User: The target is a lactococcin 972 family bacteriocin.

Target sequence: MKIKTLVAAAVVGVAALMPSASQAATAATGGFYWSPDGGAQSASLNDPRSGHCYTLRGTHPPFYAMNATDRTARYYSSAGCSGYRGSVAPGMSGNVTRYVKFG

Starting nanobody, numbered sequentially: QVQLQESGGGLVQPGGSLRLSCAASGSIFRILLMGWYRQTPGNQRELVATIIGKGKKVYADSLKGRFTISRENAENTVYLQMNSLKPEDTAIYYCKYEVLFPDGPFAEYWGQGTQVTVSS

The predicted pose of the binder on its target:
């Protein structure tokens, strides 16, 4: 499995630097995949934390993305996930901006 | 590159049952998601059920308790057991696989669709 794992609950041992997620122990199950540059490479988030704002790497947003998690992926126009633009429901695909939050 | 074979649709009376199946074959790939979607004329495809990761199931809220998604462990086959069927379940049902190829790209593949008609 080439999915990068970002598990909020498992990293609780560094709580002093933790973001203000509503439930840091709560994460989606599954993977969120996108095409960062439109080529052969894919990028992924494994078991992404709910409520955490992810900045997706890549050269040209919007990115084609596939939400293979059990949580809705919401995407935003600005860093820190402000300016709601849309969502990709569980099991759906679509083009997303660089800034994505799950939950 | 990936080919999907759907079966199991048809005409059934209200209260009846159907089992849909969808098998994936083709190029070497890793399955990320298997799922069932349905569509009525004039509407977008809607989620029915998916299996993600190696077993987590996700259902549309409105279908809880009547439909069960499952997979066959030894093959790339997904099933949808539909019980207590109602006329509003009439739709074209599509399977979808989302896959990751060994060299990194991901892709989604849709079946051709199978008609389910629930009518007395």
């Amino acid at each position: 499995m080439k999915i990068k794992t970002l598990v909020a609950a498992a990293v609780v041992g560094v709580a002093a630097l933790m973001p203000s997620a509503s439930q840091a122990a709560t994460a989606a199950t599954g993977g969120f995949y996108w095409s960062p540059d439109g080529g052969a490479q894919s990028a992924s988030l494994n078991d992404p934390r709910s409520g955490h704002c992810y900045t997706l790497r890549g050269t040209h947003p919007p990115f084609y993305a596939m939400n293979a998690t059990d949580r809705t992926a919401r995407y935003y126009s600005s860093a820190g996930c402000s300016g709601y633009r849309g969502s990709v429901a569980p099991g759906m695909s679509g083009n997303v901006t660089r800034y994505v939050k799950f939950g | 590159q990936v080919q999907l074979q759907e079966s199991g649709g048809g005409l059934v009376q209200p209260g009846g049952s159907l089992r849909l199946s969808c098998a994936a074959s083709g190029s070497i790939f890793r399955i990320l998601l298997m799922g069932w979607y349905r569509q009525t004329p004039g509407n977008q495809r809607e989620l029915v059920a998916t299996i993600i990761g190696k077993g987590k199931k996700v259902y549309a809220d409105s279908l809880k308790g009547r439909f069960t998604i499952s997979r066959e462990n030894a093959e790339n086959t997904v099933y949808l057991q539909m019980n207590s069927l109602k006329p509003e379940d009439t739709a074209i049902y599509y399977c979808k696989y989302e896959v990751l190829f060994p060299d990194g790209p991901f892709a989604e593949y849709w079946g051709q669709g199978t008609q389910v008609t629930v009518s007395s």

All structures and binding outcomes here are predictions, and none is measured.

Is R30F likely to make the binder stickier toward the target?

Expert: No, likely much less sticky. Arg30 in the binder's CDR1 only grazes target Tyr33, yet with phenylalanine no reliable complex emerges. That faint contact does not explain so large a loss.

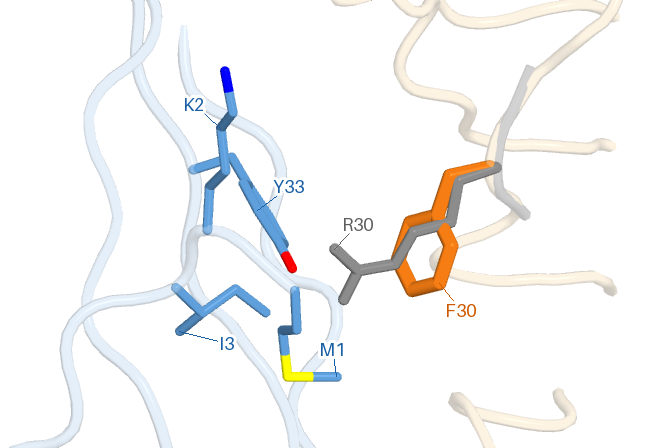
R30F overlaid on the baseline pose near target Tyr33, with the old side chain gray, the new one orange and target residues blue. Here and below, any dashes link polar atoms that lie close in one sampled model; some don't hold up in repeat predictions, and the text doesn't count them.

User: Rate L100Q as positive, negative, or null for affinity.

Expert: Negative, most likely. Leu100 in CDR3 brushes target Ser42, and glutamine leaves the binder's placement uncertain. Leucine's hydrophobic side chain may support the loop itself.

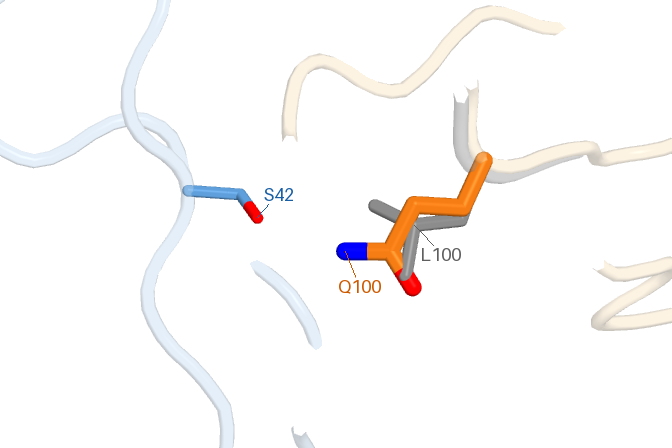
L100Q overlaid on the baseline pose beside target Ser42.

User: Should E108F be considered a gain-of-binding variant?

Expert: No, it is predicted to lose binding heavily. Glu108 in CDR3 hydrogen-bonds to Ser93 on a target strand. A phenyl ring cannot make that bond, and the variant has no dependable pose.

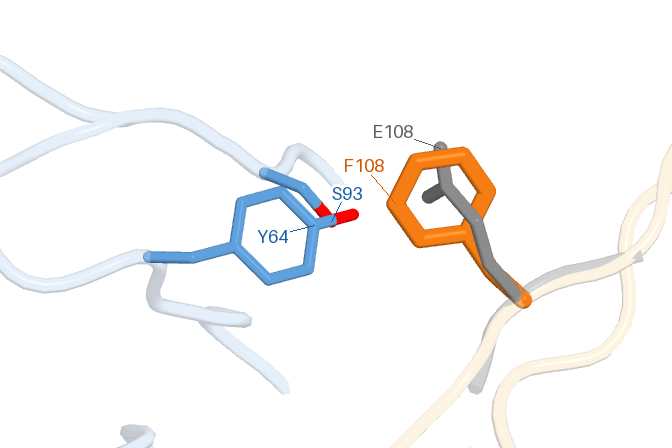
E108F overlaid on the baseline pose near target Tyr64 and Ser93.

User: Is R30L/F106H likely to make the binder stickier?

Expert: No, likely far less sticky, with no settled complex. Besides removing Arg30, it replaces CDR3's Phe106, which nestles among target Tyr33, Trp34, Ser35, Ser42, Tyr64 and Met66. Polar histidine may suit that partly aromatic patch poorly, but either mutation could be responsible.

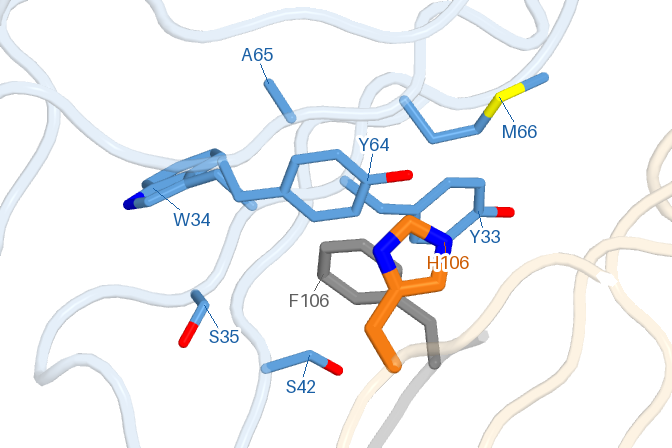
F106H among target Tyr33, Trp34, Ser35, Ser42, Tyr64, Ala65 and Met66.

User: How does I52N/K57P rate for affinity?

Expert: Positive, most likely, and it becomes the baseline. Ile52 in CDR2 rests against target Ala68, Thr69 and Asp70. Asn52 stays against Ala68 and hydrogen-bonds to the backbone of Thr29 and Ala68, so an amide seems to suit these loops. Position 57 makes no steady contact either way.

Binder Lys54 and Phe106 also reach target Thr29 and Ala65, respectively, while binder Tyr37 leaves target Met92 and Glu108 drops its hydrogen bond. This variant alone cannot separate the two mutations.

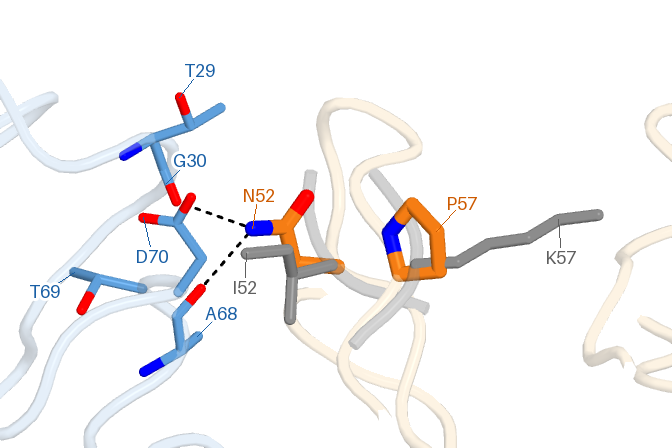
I52N/K57P, with target Thr29, Gly30, Ala68, Thr69 and Asp70.

User: Does L33I count as a gain-of-binding variant?

Expert: No, it is expected to lose binding. Both side chains at this CDR1 position lie against target Ala68 and Gly91, but the pose shifts with isoleucine. Branching nearer the backbone may fit less well, despite a new hydrogen bond from binder Glu98 to target Ser93.

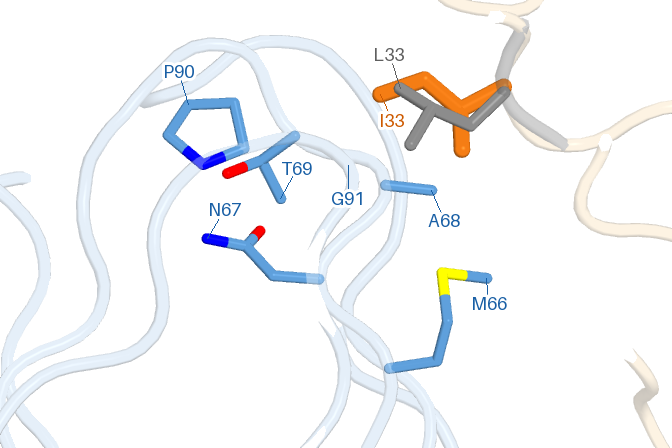
L33I near target Ala68 and Gly91, with the old binder overlaid on the new pose.

User: Would D103H/G104Y make the binder stickier?

Expert: No, likely less sticky. In CDR3, Asp103 skims target Ala40 and Gln41, and histidine skims only Ala40. Gly104's backbone hydrogen-bonds to target Ser42, whereas Tyr104's bonds to Ala40, and binder Phe106 loses Ser42 too. Glycine may let the loop approach Ser42, though neither mutation is isolated.

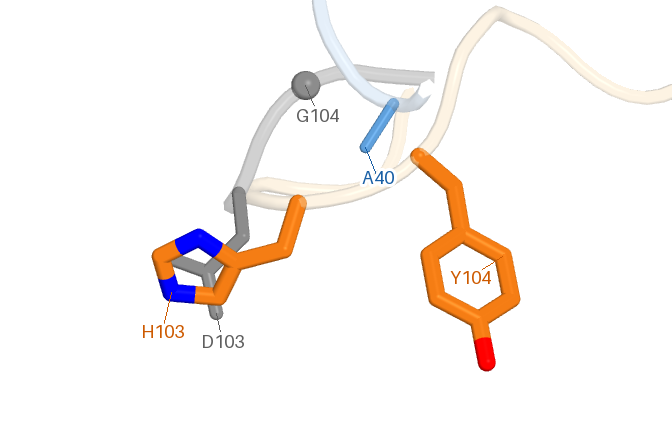
D103H/G104Y beside target Ala40, with the old binder overlaid on the new pose.

User: Rate P105Y for affinity.

Expert: Positive, most likely, so it joins the baseline. Pro105 in CDR3 sits against target Ala40, which tyrosine only grazes. Binder Leu32 also loses target Met66, and Phe106 loses target Ala65. These contacts do not explain the gain; removing proline may relax the loop.

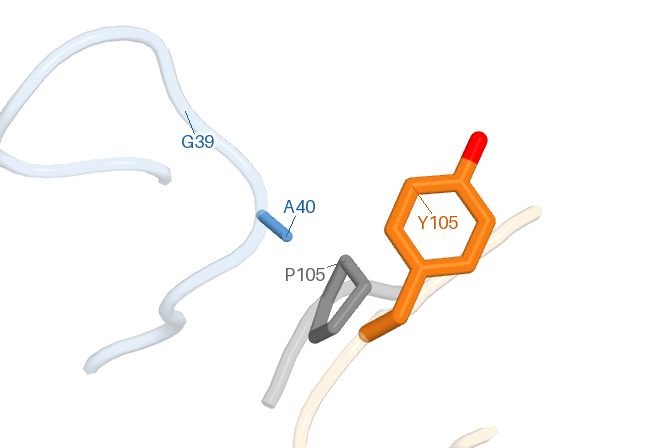
P105Y beside target Gly39 and Ala40.

User: Should F106S be considered a gain-of-binding variant?

Expert: No, the predicted loss is large, and no credible pose remains. Small, polar serine cannot cover the surface that Phe106 meets on target Tyr33, Trp34, Ser42, Tyr64 and Met66. This single mutation suggests the ring is an anchor.

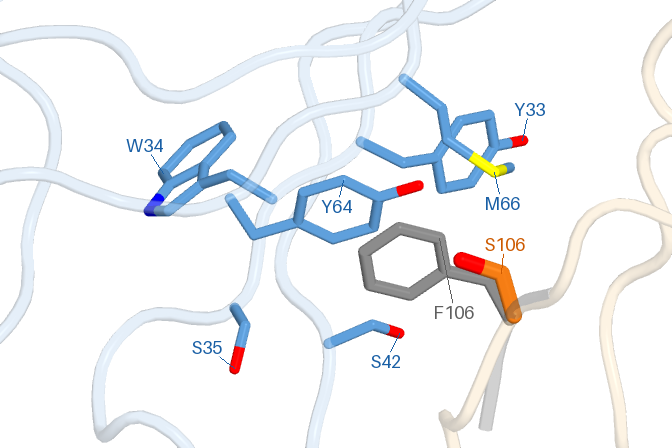
F106S overlaid on the baseline pose among target Tyr33, Trp34, Ser35, Ser42, Tyr64 and Met66.

User: Is T50R likely to make the binder stickier?

Expert: No, likely much less sticky. Thr50 in CDR2 lightly touches target Pro90 and Gly91, and with arginine the docking becomes uncertain. There may be too little room for a long, charged side chain.

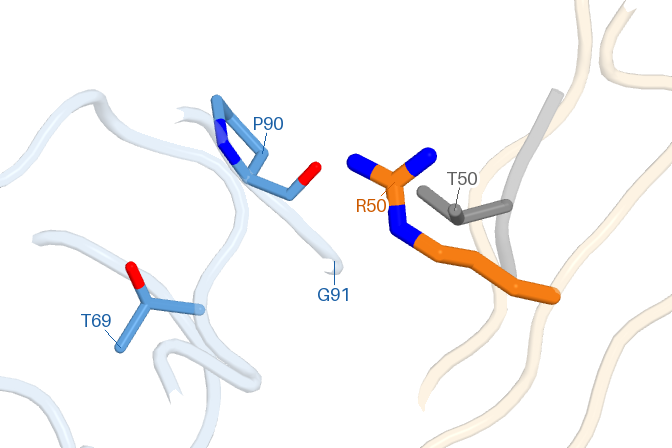
T50R near target Thr69, Pro90 and Gly91.

User: Is K96H/V99W positive, negative, or null for affinity?

Expert: Strongly negative, most likely, with no reliable complex. In CDR3, Lys96 hydrogen-bonds to the backbone of target Gly91, and Val99 brushes target Met66. Histidine may fall short of that backbone, or tryptophan may crowd the loop.

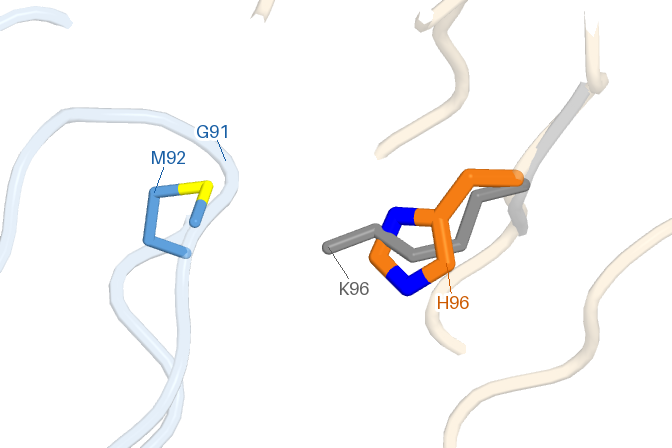
K96H overlaid on the baseline pose near target Gly91 and Met92.

User: Is L32S/Y105Q a gain-of-binding variant?

Expert: No, it is predicted to lose much binding, and its placement is unresolved. Leu32 in CDR1 leans on target Tyr33, while binder Tyr105 grazes target Ala40. Losing leucine's hydrophobic contact is a plausible cause, but the other mutation reopens a position that already mattered.

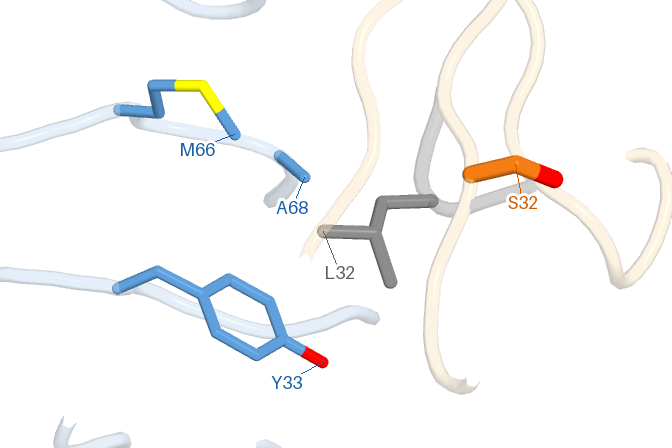
L32S overlaid on the baseline pose near target Tyr33, Met66 and Ala68.

User: Would the reversion N52I make the binder stickier?

Expert: No, likely far less sticky. Isoleucine's side chain cannot replace Asn52's hydrogen bonds to the backbone of target Thr29 and Ala68, and no dependable pose survives. This isolates asparagine's value in the current baseline, although the starting design does dock with isoleucine.

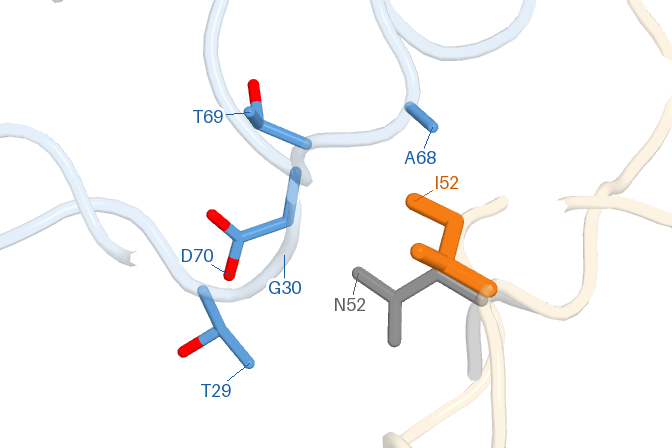
N52I near target Thr29, Gly30, Ala68, Thr69 and Asp70.

User: Rate E108Q for affinity.

Expert: Null, most likely, so Glu108 stays. In this baseline it again hydrogen-bonds to target Ser93, while glutamine only skims target Tyr64, Met66 and Ser93. Neither the charge nor the bond appears essential, so phenylalanine's earlier loss may reflect its bulk or hydrophobicity.

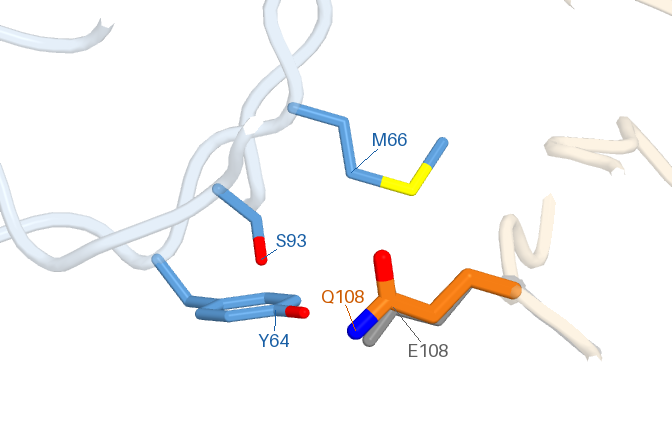
E108Q beside target Tyr64, Met66 and Ser93.

User: Should K96Q/G104A be considered a gain-of-binding variant?

Expert: No, a large loss is expected, with no settled pose. Two hydrogen-bonding positions change together: binder Lys96 reaches target Gly91, and binder Gly104 meets target Ser42. Glutamine is shorter and uncharged, and alanine restricts the backbone, so either could contribute.

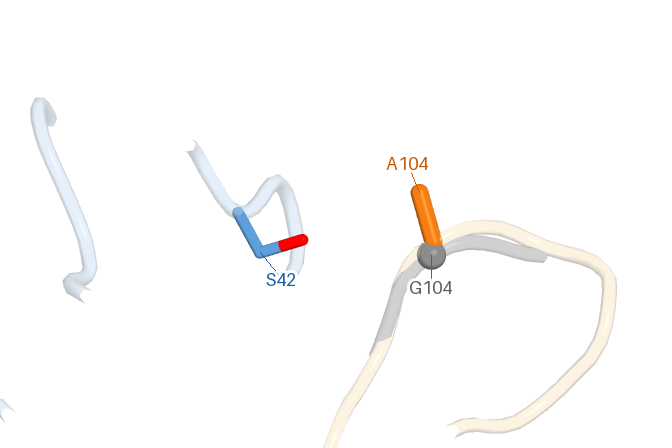
G104A overlaid on the baseline pose beside target Ser42.

User: Is L32T/N52G likely to make the binder stickier?

Expert: No, likely much less sticky, and the complex is uncertain. Threonine offers target Tyr33 less hydrophobic surface than Leu32, and glycine removes the amide that bonds to target Thr29 and Ala68. Their shares of the loss cannot be separated.

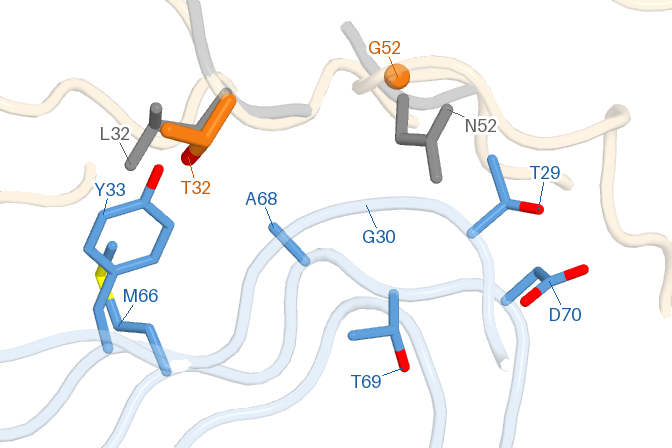
L32T/N52G overlaid on the baseline pose near target Thr29, Tyr33 and Ala68.

User: How does E98M rate for affinity?

Expert: Strongly positive, most likely, and it joins the baseline. Glu98 in CDR3 lies against target Met66. Methionine keeps that contact and adds target Gly91 and Met92. A flexible, nonpolar side chain probably suits this methionine-lined surface better than a carboxylate, which is costly to strip of water.

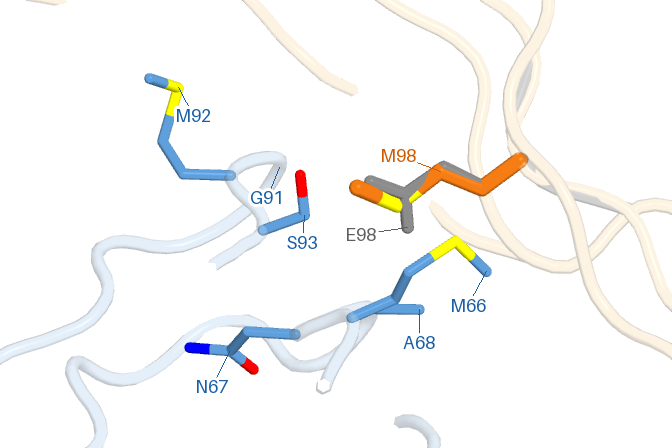
E98M beside target Met66, Gly91 and Met92.

User: Does E108Y count as a gain-of-binding variant?

Expert: No, it is predicted to lose binding. Tyrosine trades Glu108's hydrogen bond to target Ser93 for contact with target Met66. Since glutamine is tolerated and both aromatics do worse, a slimmer polar side chain seems to fit better.

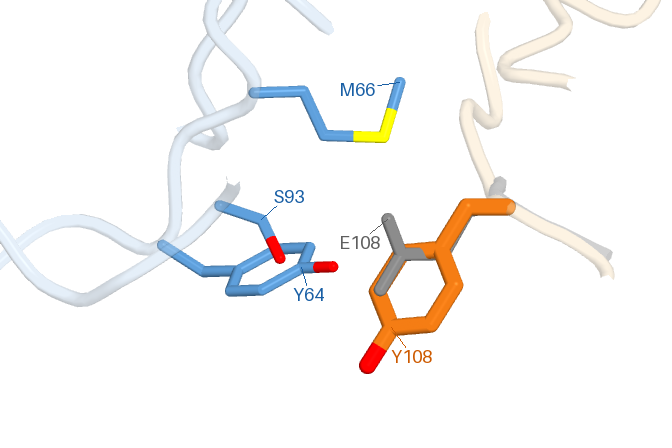
E108Y beside target Tyr64, Met66 and Ser93.

User: Which design is best overall, and what does this target want?

Expert: The best carries I52N/K57P/E98M/P105Y. It has a confidently modelled interface and is predicted to bind far better than the start.

Final sequence: QVQLQESGGGLVQPGGSLRLSCAASGSIFRILLMGWYRQTPGNQRELVATINGKGKPVYADSLKGRFTISRENAENTVYLQMNSLKPEDTAIYYCKYMVLFPDGYFAEYWGQGTQVTVSS

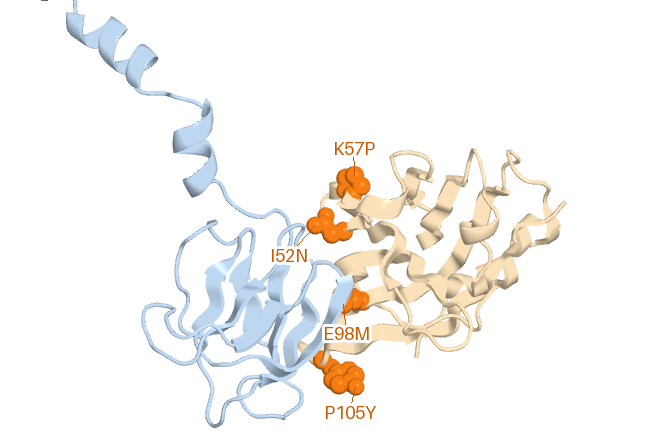
The final complex, with the target pale blue, the binder pale orange and side chains that differ from the start as orange spheres.

The predictions favor hydrophobic side chains against the target's strands: Phe106 in the patch around Tyr33, Trp34 and Tyr64, Met98 against Met66 and Met92, and Leu33 against Ala68 and Gly91. Leu32 beside target Tyr33 probably helps, though it only changes alongside other mutations.

Around these, they favor hydrogen bonds to the target's backbone, most clearly from Asn52 to Thr29 and Ala68. Lys96 and framework Tyr37 bond to target Gly91, and Gly104 to target Ser42, but none of the three is tested alone. Neither are Lys54 and Lys56, which form salt bridges with target Asp47 and Asp70, respectively. Tyrosine is preferred to proline at binder position 105, and glutamate or glutamine suits 108.

They disfavor a small polar residue at binder position 106, aromatics at 108, arginine at 50, and isoleucine at 33 or, in this background, 52. They also favor keeping Arg30 and Leu100, which seem to matter despite their faint contact with the target.